Biochemist: The target is the beta subunit of protocatechuate 3,4-dioxygenase from Lactobacillales.

Target sequence: MTNKSLKNAQAWEHIKKHGHEMDETEFKSFFPLFEPGPGPALVDKYGKNDDLTKNAGTGDEAIGQRIIVKGRVLDENGNPVPKAFIEIWQANAAGRYIHKLDSWDAPLDPNFIGSGWTYTDEEGNYEFTTIKPGNYAWKPDINQWRPAHIHFSVMGPALADRLVTQLYFEGDPLLDYDEGIYLDLDEDERKRVVATYNHDFTEPDWALGSQFDMVLRGSSASPTMPNRHQLSDEERQDLKDKGVDLIDD

Starting minibinder: MPDDHEDLIFAWFVARFIAYVWVEKGKEKARKLRVFAAKAFGFSLEELSYLVRNFKREFEIYGRFDFPFY

The predicted pose of the binder on its target:
Amino acid sequence: MTNKSLKNAQAWEHIKKHGHEMDETEFKSFFPLFEPGPGPALVDKYGKNDDLTKNAGTGDEAIGQRIIVKGRVLDENGNPVPKAFIEIWQANAAGRYIHKLDSWDAPLDPNFIGSGWTYTDEEGNYEFTTIKPGNYAWKPDINQWRPAHIHFSVMGPALADRLVTQLYFEGDPLLDYDEGIYLDLDEDERKRVVATYNHDFTEPDWALGSQFDMVLRGSSASPTMPNRHQLSDEERQDLKDKGVDLIDD
Amino acid sequence: MPDDHEDLIFAWFVARFIAYVWVEKGKEKARKLRVFAAKAFGFSLEELSYLVRNFKREFEIYGRFDFPFY
């Protein structure tokens, strides 16, 4: 650990204790992937958390169809983006998120927390292992379901290296019904969010390989999700009722 | 030896936390933390402010950074 890295760790500990008057429990509930310290020190000390089948801390594996996801992160010129931080989250095999705002009555899996992280290597490659998420009933009262999908958050080594997108599965029949999200994408954008089967990544009798590349910027950029979805008037009002200070349009 | 590259990734995490404070505890508390963090970590206040604004905007679009319902 360099003198600068040590100073950063000490300053972060000070902020957690004194600088914001927020208790550690409240802080941790907002940033579950931010524990227990600064990003660079976290990377060096804790590595990756890239096996979602086993990262619930129970000693047992999550229920579901195992998949291995691999891909590259590229800039607008097709050059690899190394050392990008990738956060991942998803529903379990029954389509249930652990998040407290998920009200859908599908069972939780005690062996699945539904989130993890990884980094791109020097060639811009990343990988993680998970289970295929179930379909999520996001508006069940009007029979509106999401196709299986995985959320991605990318933070890269340059100021503009930010992407929030979703991975969809090739051949999912609910892709034809995902109004307001997938169906709002044009044909080229749709291709950029669908992972494809990859036989070389597949581990026979254990996990299917899926390939998913992301492009941060340019004419071939991965679409930002939701790039055409906005909060409804009801959702905006609910946030205002909770005291959230929304940016003016 | 960490370089500016690692510091920028750390700045992403700090900025996301400050944006959370802006939403939950108010603009003035977030401003004080931003000034403190820029001095304590050696960030450009301008760059940190850019990141904080972007995360605040993202939160308003998604409702939360870890929003699982989409």
């Amino acid at each position: 650990m360099t003198n600068k890295s040590l100073k950063n760790a000490q300053a972060w500990e000070h902020i957690k204790k004194h600088g914001h008057e927020m208790d550690e429990t409240e802080f941790k509930s907002f940033f579950p992937l931010f524990e227990p310290g600064p990003g660079p020190a976290l990377v060096d000390k804790y590595g990756k958390n890239d096996d979602l089948t086993k990262n619930a801390g129970t000693g047992d594996e999550a229920i579901g169809q195992r998949i291995i996801v691999k891909g590259r992160v590229l800039d607008e010129n097709g050059n690899p983006v190394p050392k990008a931080f990738i956060e991942i989250w998803q529903a379990n095999a029954a389509g249930r998120y652990i998040h407290k705002l998920d009200s859908w009555d599908a069972p939780l899996d005690p062996n699945f927390i539904g989130s993890g992280w990884t980094y791109t290597d020097e060639e811009g490659n990343y990988e993680f292992t998970t289970i295929k998420p179930g379909n999520y009933a996001w508006k069940p009262d009007i029979n509106q379901w999401r196709p299986a999908h995985i959320h991605f958050s990318v933070m890269g080594p340059a100021l503009a290296d930010r992407l929030v997108t979703q991975l969809y599965f090739e051949g999912d029949p609910l892709l034809d019904y995902d109004e307001g999200i997938y169906l709002d994408l044009d044909e080229d954008e749709r291709k950029r969010v669908v992972a494809t089967y990859n036989h070389d990544f597949t581990e026979p009798d254990w996990a299917l390989g899926s390939q998913f590349d992301m492009v941060l910027r340019g004419s071939s950029a991965s679409p930002t999700m939701p790039n055409r979805h906005q909060l409804s008037d009801e959702e905006r009002q609910d946030l205002k009722d909770k005291g959230v200070d929304l940016i003016d349009d | 030896m960490p370089d500016d590259h690692e510091d920028l990734i750390f700045a992403w995490f700090v900025a996301r936390f400050i944006a959370y404070v802006w939403v939950e505890k108010g603009k003035e508390k977030a401003r004080k933390l931003r000034v403190f963090a820029a001095k304590a970590f050696g960030f450009s206040l301008e760059e940190l402010s850019y990141l904080v604004r972007n995360f605040k905007r993202e939160f308003e679009i998604y409702g939360r950074f870890d929003f699982p319902f989409y």

Structural biologist: All structures and outcomes here come from computation, not from experiment.

Biochemist: What happens with leucine in place of the binder's Tyr70?

Structural biologist: It performs about level with the start in silico and is not kept. This terminal residue trades contact with the target's Pro226 for Trp138. Its backbone still hydrogen-bonds to the target's Arg146, but no longer to His149 or His151, so the gains and losses may cancel.

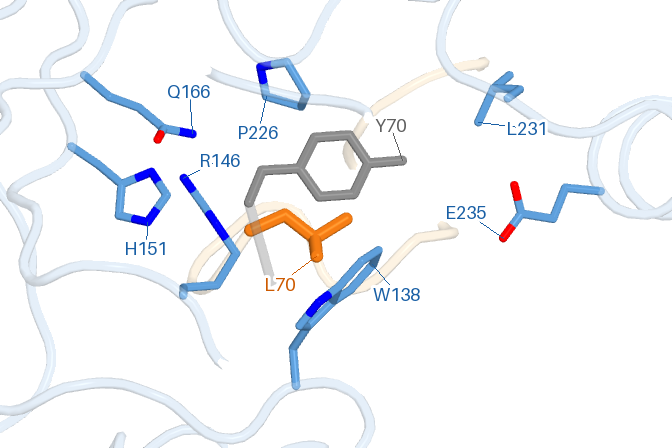
Leucine in place of Tyr70 near the target's Trp138, Arg146 and His151, with the old side chain gray, the new one orange and target residues blue. The close-ups each come from a single predicted structure, whose polar contacts are dashed; the discussion ignores those that don't recur across predictions.

Biochemist: And tyrosine in place of Phe55, in the binder's third helix?

Structural biologist: That variant underperforms the start in silico. Phenylalanine only grazes the target's Met155 and Arg162, while tyrosine rests against Arg162. However, the binder's Trp12 loses its hydrogen bond to the target's Gly156 backbone and its contact with Leu159. The added hydroxyl may disturb the surrounding packing.

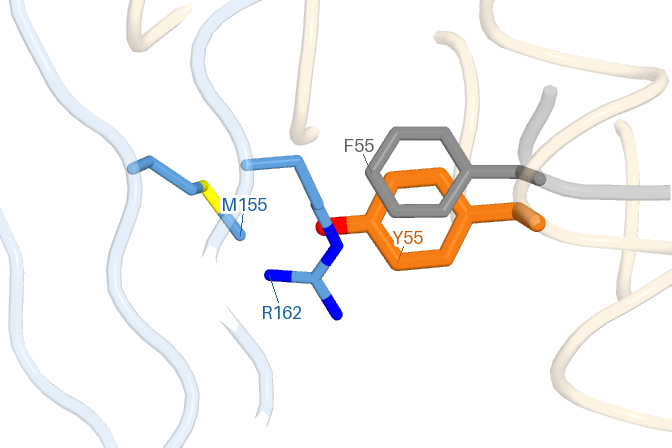
Tyrosine in place of Phe55, with the target's Met155 and Arg162.

Biochemist: What about methionine in place of Phe55?

Structural biologist: In silico, it underperforms the start by a wide margin. Methionine hardly reaches the target's Arg162, the binder shifts, and its Trp12 loses the target's Gly156, Leu159 and Asp161. Both replacements unsettle that tryptophan, suggesting that phenylalanine's rigid, nonpolar ring helps position it. Phe55 stays.

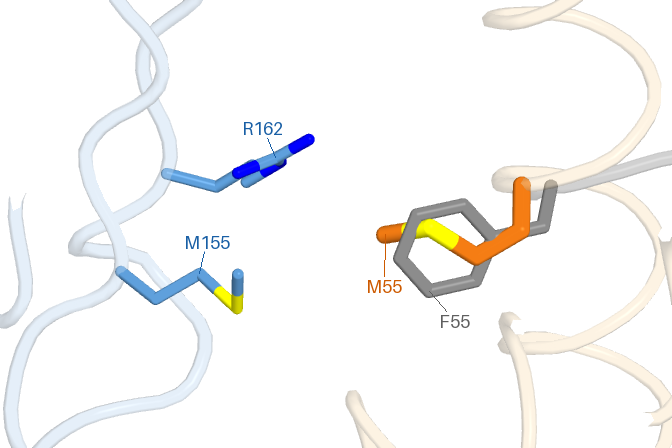
Methionine in place of Phe55, with the target's Met155 and Arg162.

Biochemist: Suppose the binder has leucine in place of Phe17 and glutamine in place of Leu33.

Structural biologist: The pair underperforms the start in silico. Phe17, in the first helix, lies among the target's Trp12, His20, Met22, Phe27 and Phe31, of which leucine retains only Met22. In the second helix, glutamine gives up the target's Gly19 and His20, and the binder repositions. Lost hydrophobic contact is a likely cause, though either change could be responsible.

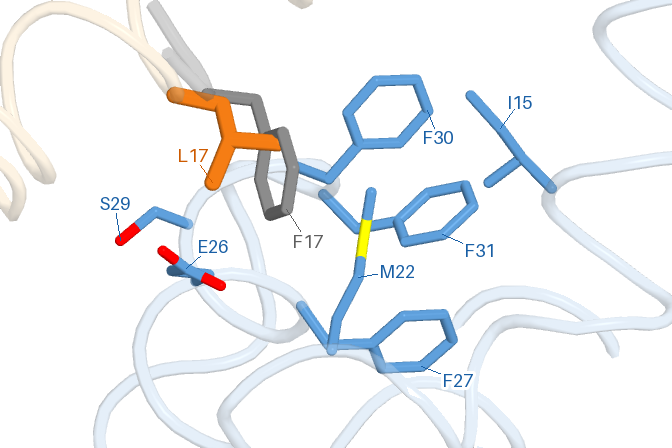
Leucine in place of Phe17, with target residues including Met22, Phe27 and Phe31.

Biochemist: How about arginine in place of the binder's Glu24, with tyrosine in place of Phe36?

Structural biologist: This variant outperforms the start in silico and becomes the best design so far, so both changes carry forward. Glu24 has no stable partner, whereas the positively charged arginine forms a salt bridge with the target's Asp245. Tyr36 keeps phenylalanine's contacts with the target's His14 and Ile15. The binder's Gly63 and Phe65 also engage the target's Ile247. The salt bridge is a plausible explanation, but neither change is isolated.

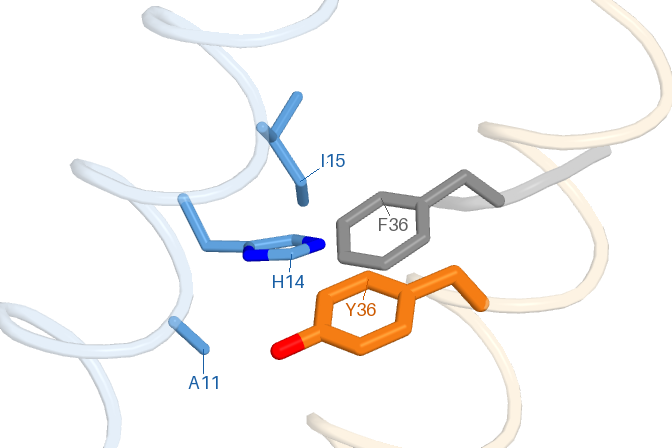
Tyrosine in place of Phe36, with the target's Ala11, His14 and Ile15.

Biochemist: On that design, what does asparagine in place of Phe17 do?

Structural biologist: It underperforms the best design so far in silico. The ring here contacts a broad target patch including Trp12, Ile15, Phe27 and Phe34, while the small, polar asparagine meets only Phe31. Together with the leucine variant, this suggests that the site favors a large aromatic side chain.

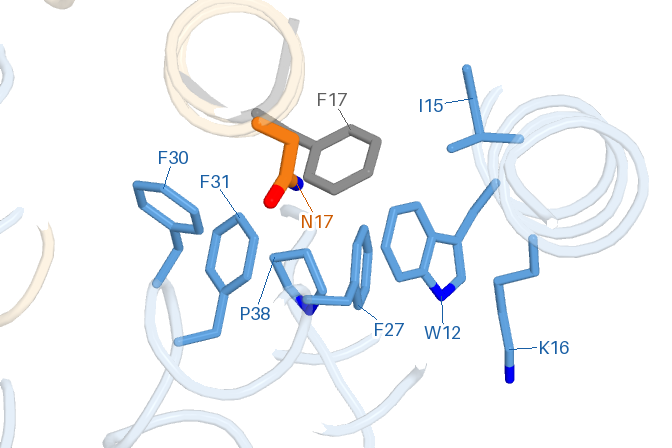
Asparagine in place of Phe17, with target residues including Trp12, Ile15, Phe27 and Phe31.

Biochemist: And valine in place of Glu58, in the binder's third helix?

Structural biologist: It heavily underperforms the best design so far in silico. Glutamate forms a salt bridge with the target's Arg162, which valine cannot do. The variant has no reliably predicted placement, so its contacts are unknown, but that charge pair may well anchor the binder.

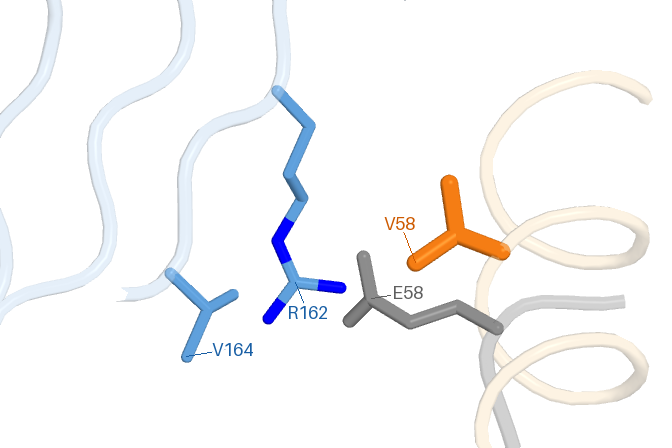
Valine in place of Glu58, with the target's Arg162 and Val164.

Biochemist: What comes of methionine in place of the binder's Glu60, plus glutamate in place of Asp66?

Structural biologist: The result is about even in silico, and the best design so far stands. Position 60 exchanges a backbone hydrogen bond to the target's Arg228 for nonpolar contact with Ile247. In the binder's tail, the longer acid loses a hydrogen bond to the target's His99 and touches Ser29 instead. These trades appear tolerable together.

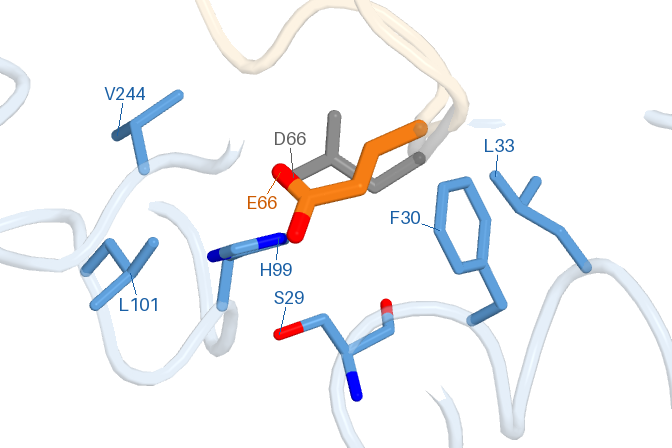
Glutamate in place of Asp66, with target residues including Ser29 and His99.

Biochemist: In the binder's first helix, what about phenylalanine in place of His5, valine in place of Tyr20 and glutamate in place of Arg24?

Structural biologist: Together they greatly underperform the best design so far in silico. Phe5 keeps the target's Lys83 and adds Tyr119, while Val20 keeps Phe31 and adds Phe30. Glu24 touches the target's Met22 but cannot pair with Asp245, and the backbone bond from the binder's Gly63 to the target's Ile247 disappears. I suspect the charge reversal, without being able to separate it from the rest.

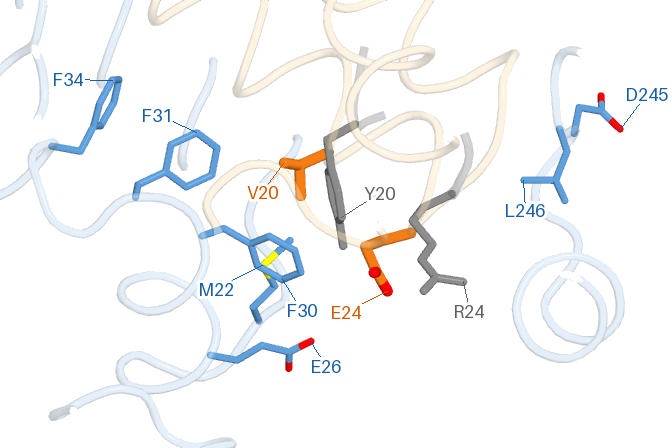
Valine in place of Tyr20 and glutamate in place of Arg24, with target residues including Met22, Phe31 and Asp245.

Biochemist: How does tyrosine in place of the binder's Phe13 fare?

Structural biologist: It outperforms the best design so far in silico and takes over that role. The ring, in the first helix, still lies against the target's Phe85 and Met155, and the new hydroxyl hydrogen-bonds to Glu87. Adding a polar partner while preserving the nonpolar fit probably explains the gain.

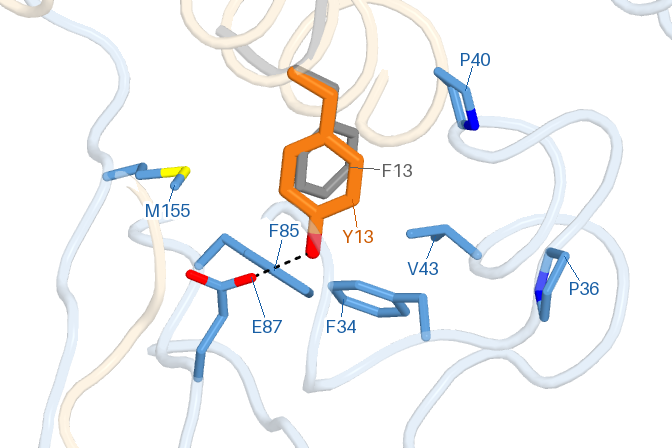
Tyrosine in place of Phe13, with target residues including Phe85, Glu87 and Met155.

Biochemist: Now take asparagine in place of the binder's Phe10, lysine in place of Glu47 and tyrosine in place of Leu51.

Structural biologist: In silico, this set badly underperforms the best design so far. Phe10 sits against the target's Asn8, Trp12 and Pro40, whereas asparagine reaches only Val43. Both third-helix replacements still touch the target's Leu159. Tyr51 also reaches the target's Met155, which the binder's Tyr13 loses, so crowding could matter as well as the missing ring.

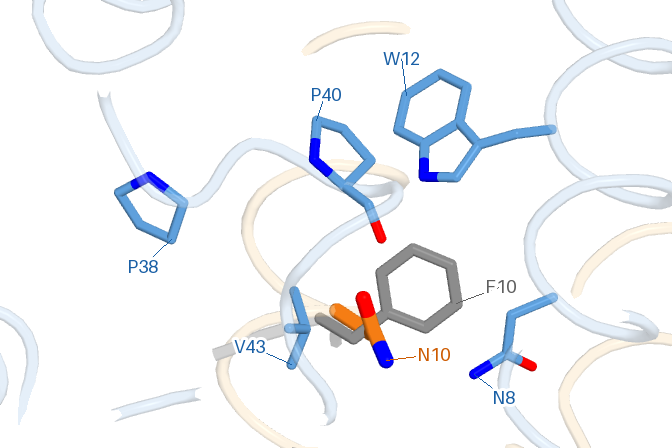
Asparagine in place of Phe10, with target residues including Asn8, Trp12, Pro40 and Val43.

Biochemist: And aspartate in place of the binder's Tyr36, with valine in place of Ile61?

Structural biologist: That roughly matches the best design so far in silico and is not adopted. Aspartate gives up the ring's contacts with the target's Ala11 and His14 and only brushes Ile15. Valine, like isoleucine, is at the fringe of the target's Arg228. The contacts do not explain why losing the ring costs so little.

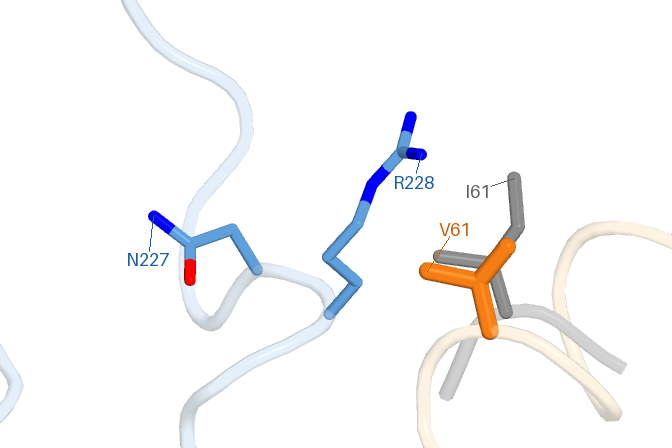
Valine in place of Ile61, with the target's Asn227 and Arg228.

Biochemist: What about alanine in place of the binder's Leu8, glutamine in place of Arg16 and valine in place of Phe65?

Structural biologist: The variant underperforms the best design so far by a large margin in silico, and its position on the target is uncertain. Leu8 normally meets the target's Gly156 and Pro157, Arg16 forms a salt bridge with Glu87, and Phe65 covers Asp245 and Ile247. Removing bulk or charge at any of these places could be responsible.

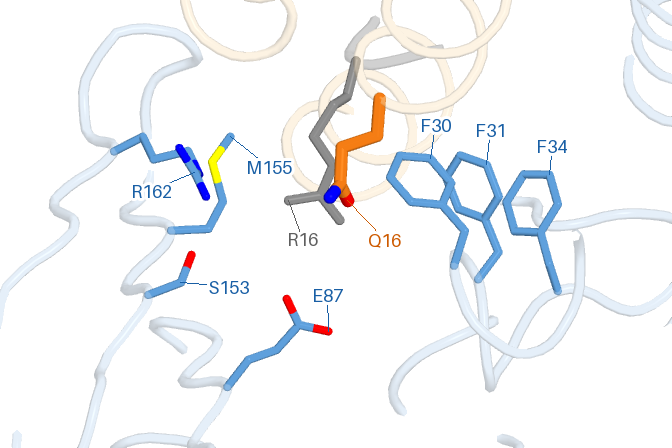
Glutamine in place of Arg16, with target residues including Glu87 and Arg162.

Biochemist: Consider threonine in place of the binder's Phe10, tyrosine in place of Phe55 and leucine in place of Phe69.

Structural biologist: This combination severely underperforms the best design so far in silico. Threonine loses the target's Trp12 and only skims Asn8 and Pro40, and Tyr55 has little contact with Arg162. In the binder's tail, Phe69 nestles among the target's Tyr97, His99, Leu101, Asp102 and Val244, all of which leucine loses. Tyr55 is already unfavorable alone in the starting design, so the smaller side chains may bear only part of the blame.

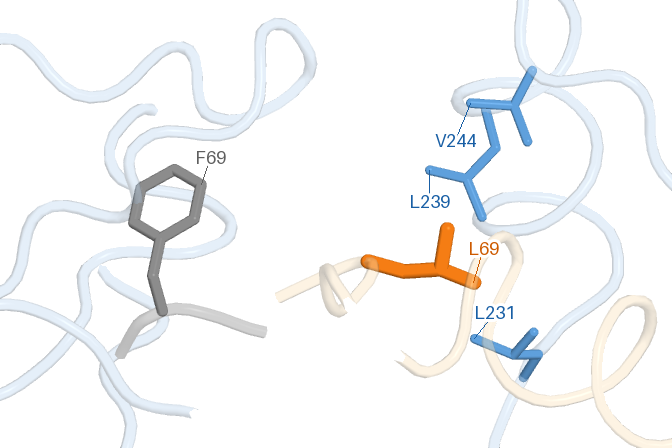
Leucine in place of Phe69, with the old binder overlaid on the new pose and the target's Leu231, Leu239 and Val244.

Biochemist: And phenylalanine in place of the binder's His5, isoleucine in place of Leu51 and arginine in place of Ile61?

Structural biologist: In silico these outperform the best design so far, and all are kept. Phe5 meets the target's Lys83 and Tyr119, as histidine does in this background, and Ile51 preserves contact with Leu159. Where Ile61 scarcely reaches the target, the longer arginine touches Thr224 and its backbone hydrogen-bonds to His229. Only this position gains partners, but no variant isolates its effect.

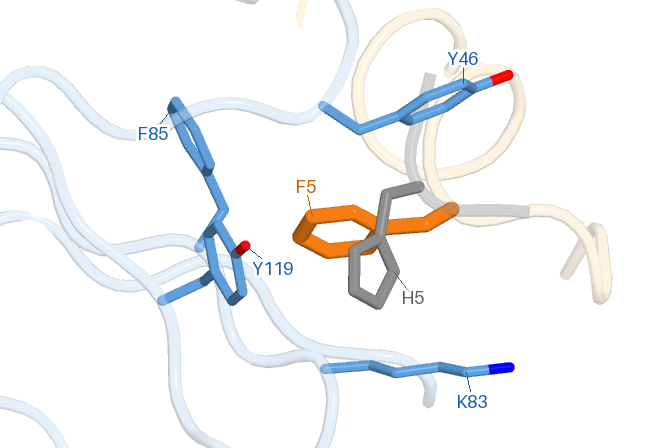
Phenylalanine in place of His5, with target residues including Lys83 and Tyr119.

Biochemist: Which design is best overall?

Structural biologist: That last one, which far outperforms the start in silico and has a confidently predicted interface. It carries Phe5, Tyr13, Arg24, Tyr36, Ile51 and Arg61.

Final sequence: MPDDFEDLIFAWYVARFIAYVWVRKGKEKARKLRVYAAKAFGFSLEELSYIVRNFKREFERYGRFDFPFY

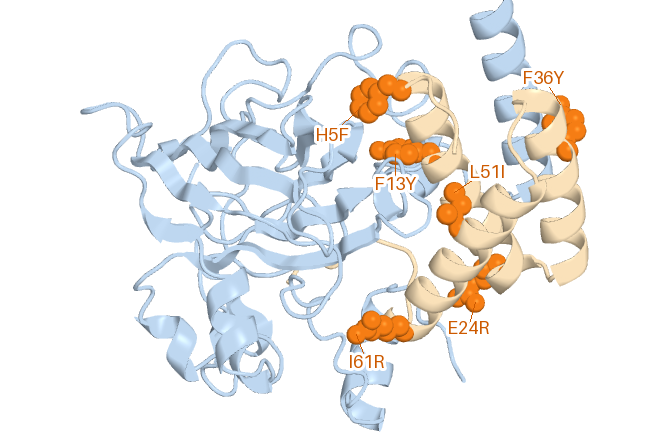
The final complex, with the target pale blue, the binder pale orange and side chains that differ from the start as orange spheres.

Biochemist: What does this target want from a binder?

Structural biologist: The predictions favor an aromatic first helix backed by well-placed charges. Single changes support tyrosine at binder position 13 to reach the target's Glu87, phenylalanine at 17 for the patch around the target's Trp12 and Phe27, and glutamate at 58 opposite the target's Arg162. They also favor phenylalanine at 55, apparently to hold the binder's Trp12 by the target's Gly156.

Evidence from combined changes is less certain. It favors the binder's Arg24 facing the target's Asp245, Arg61 near the target's Thr224, and aromatic rings at binder positions 10 and 69. Positions 36, 60, 66 and 70 look more tolerant.

The predictions argue against shrinking the rings at 10, 17 and 69, putting tyrosine or methionine at 55, removing the acid at 58, reversing the charge at 24, or trimming the binder's Leu8, Arg16 and Phe65 together.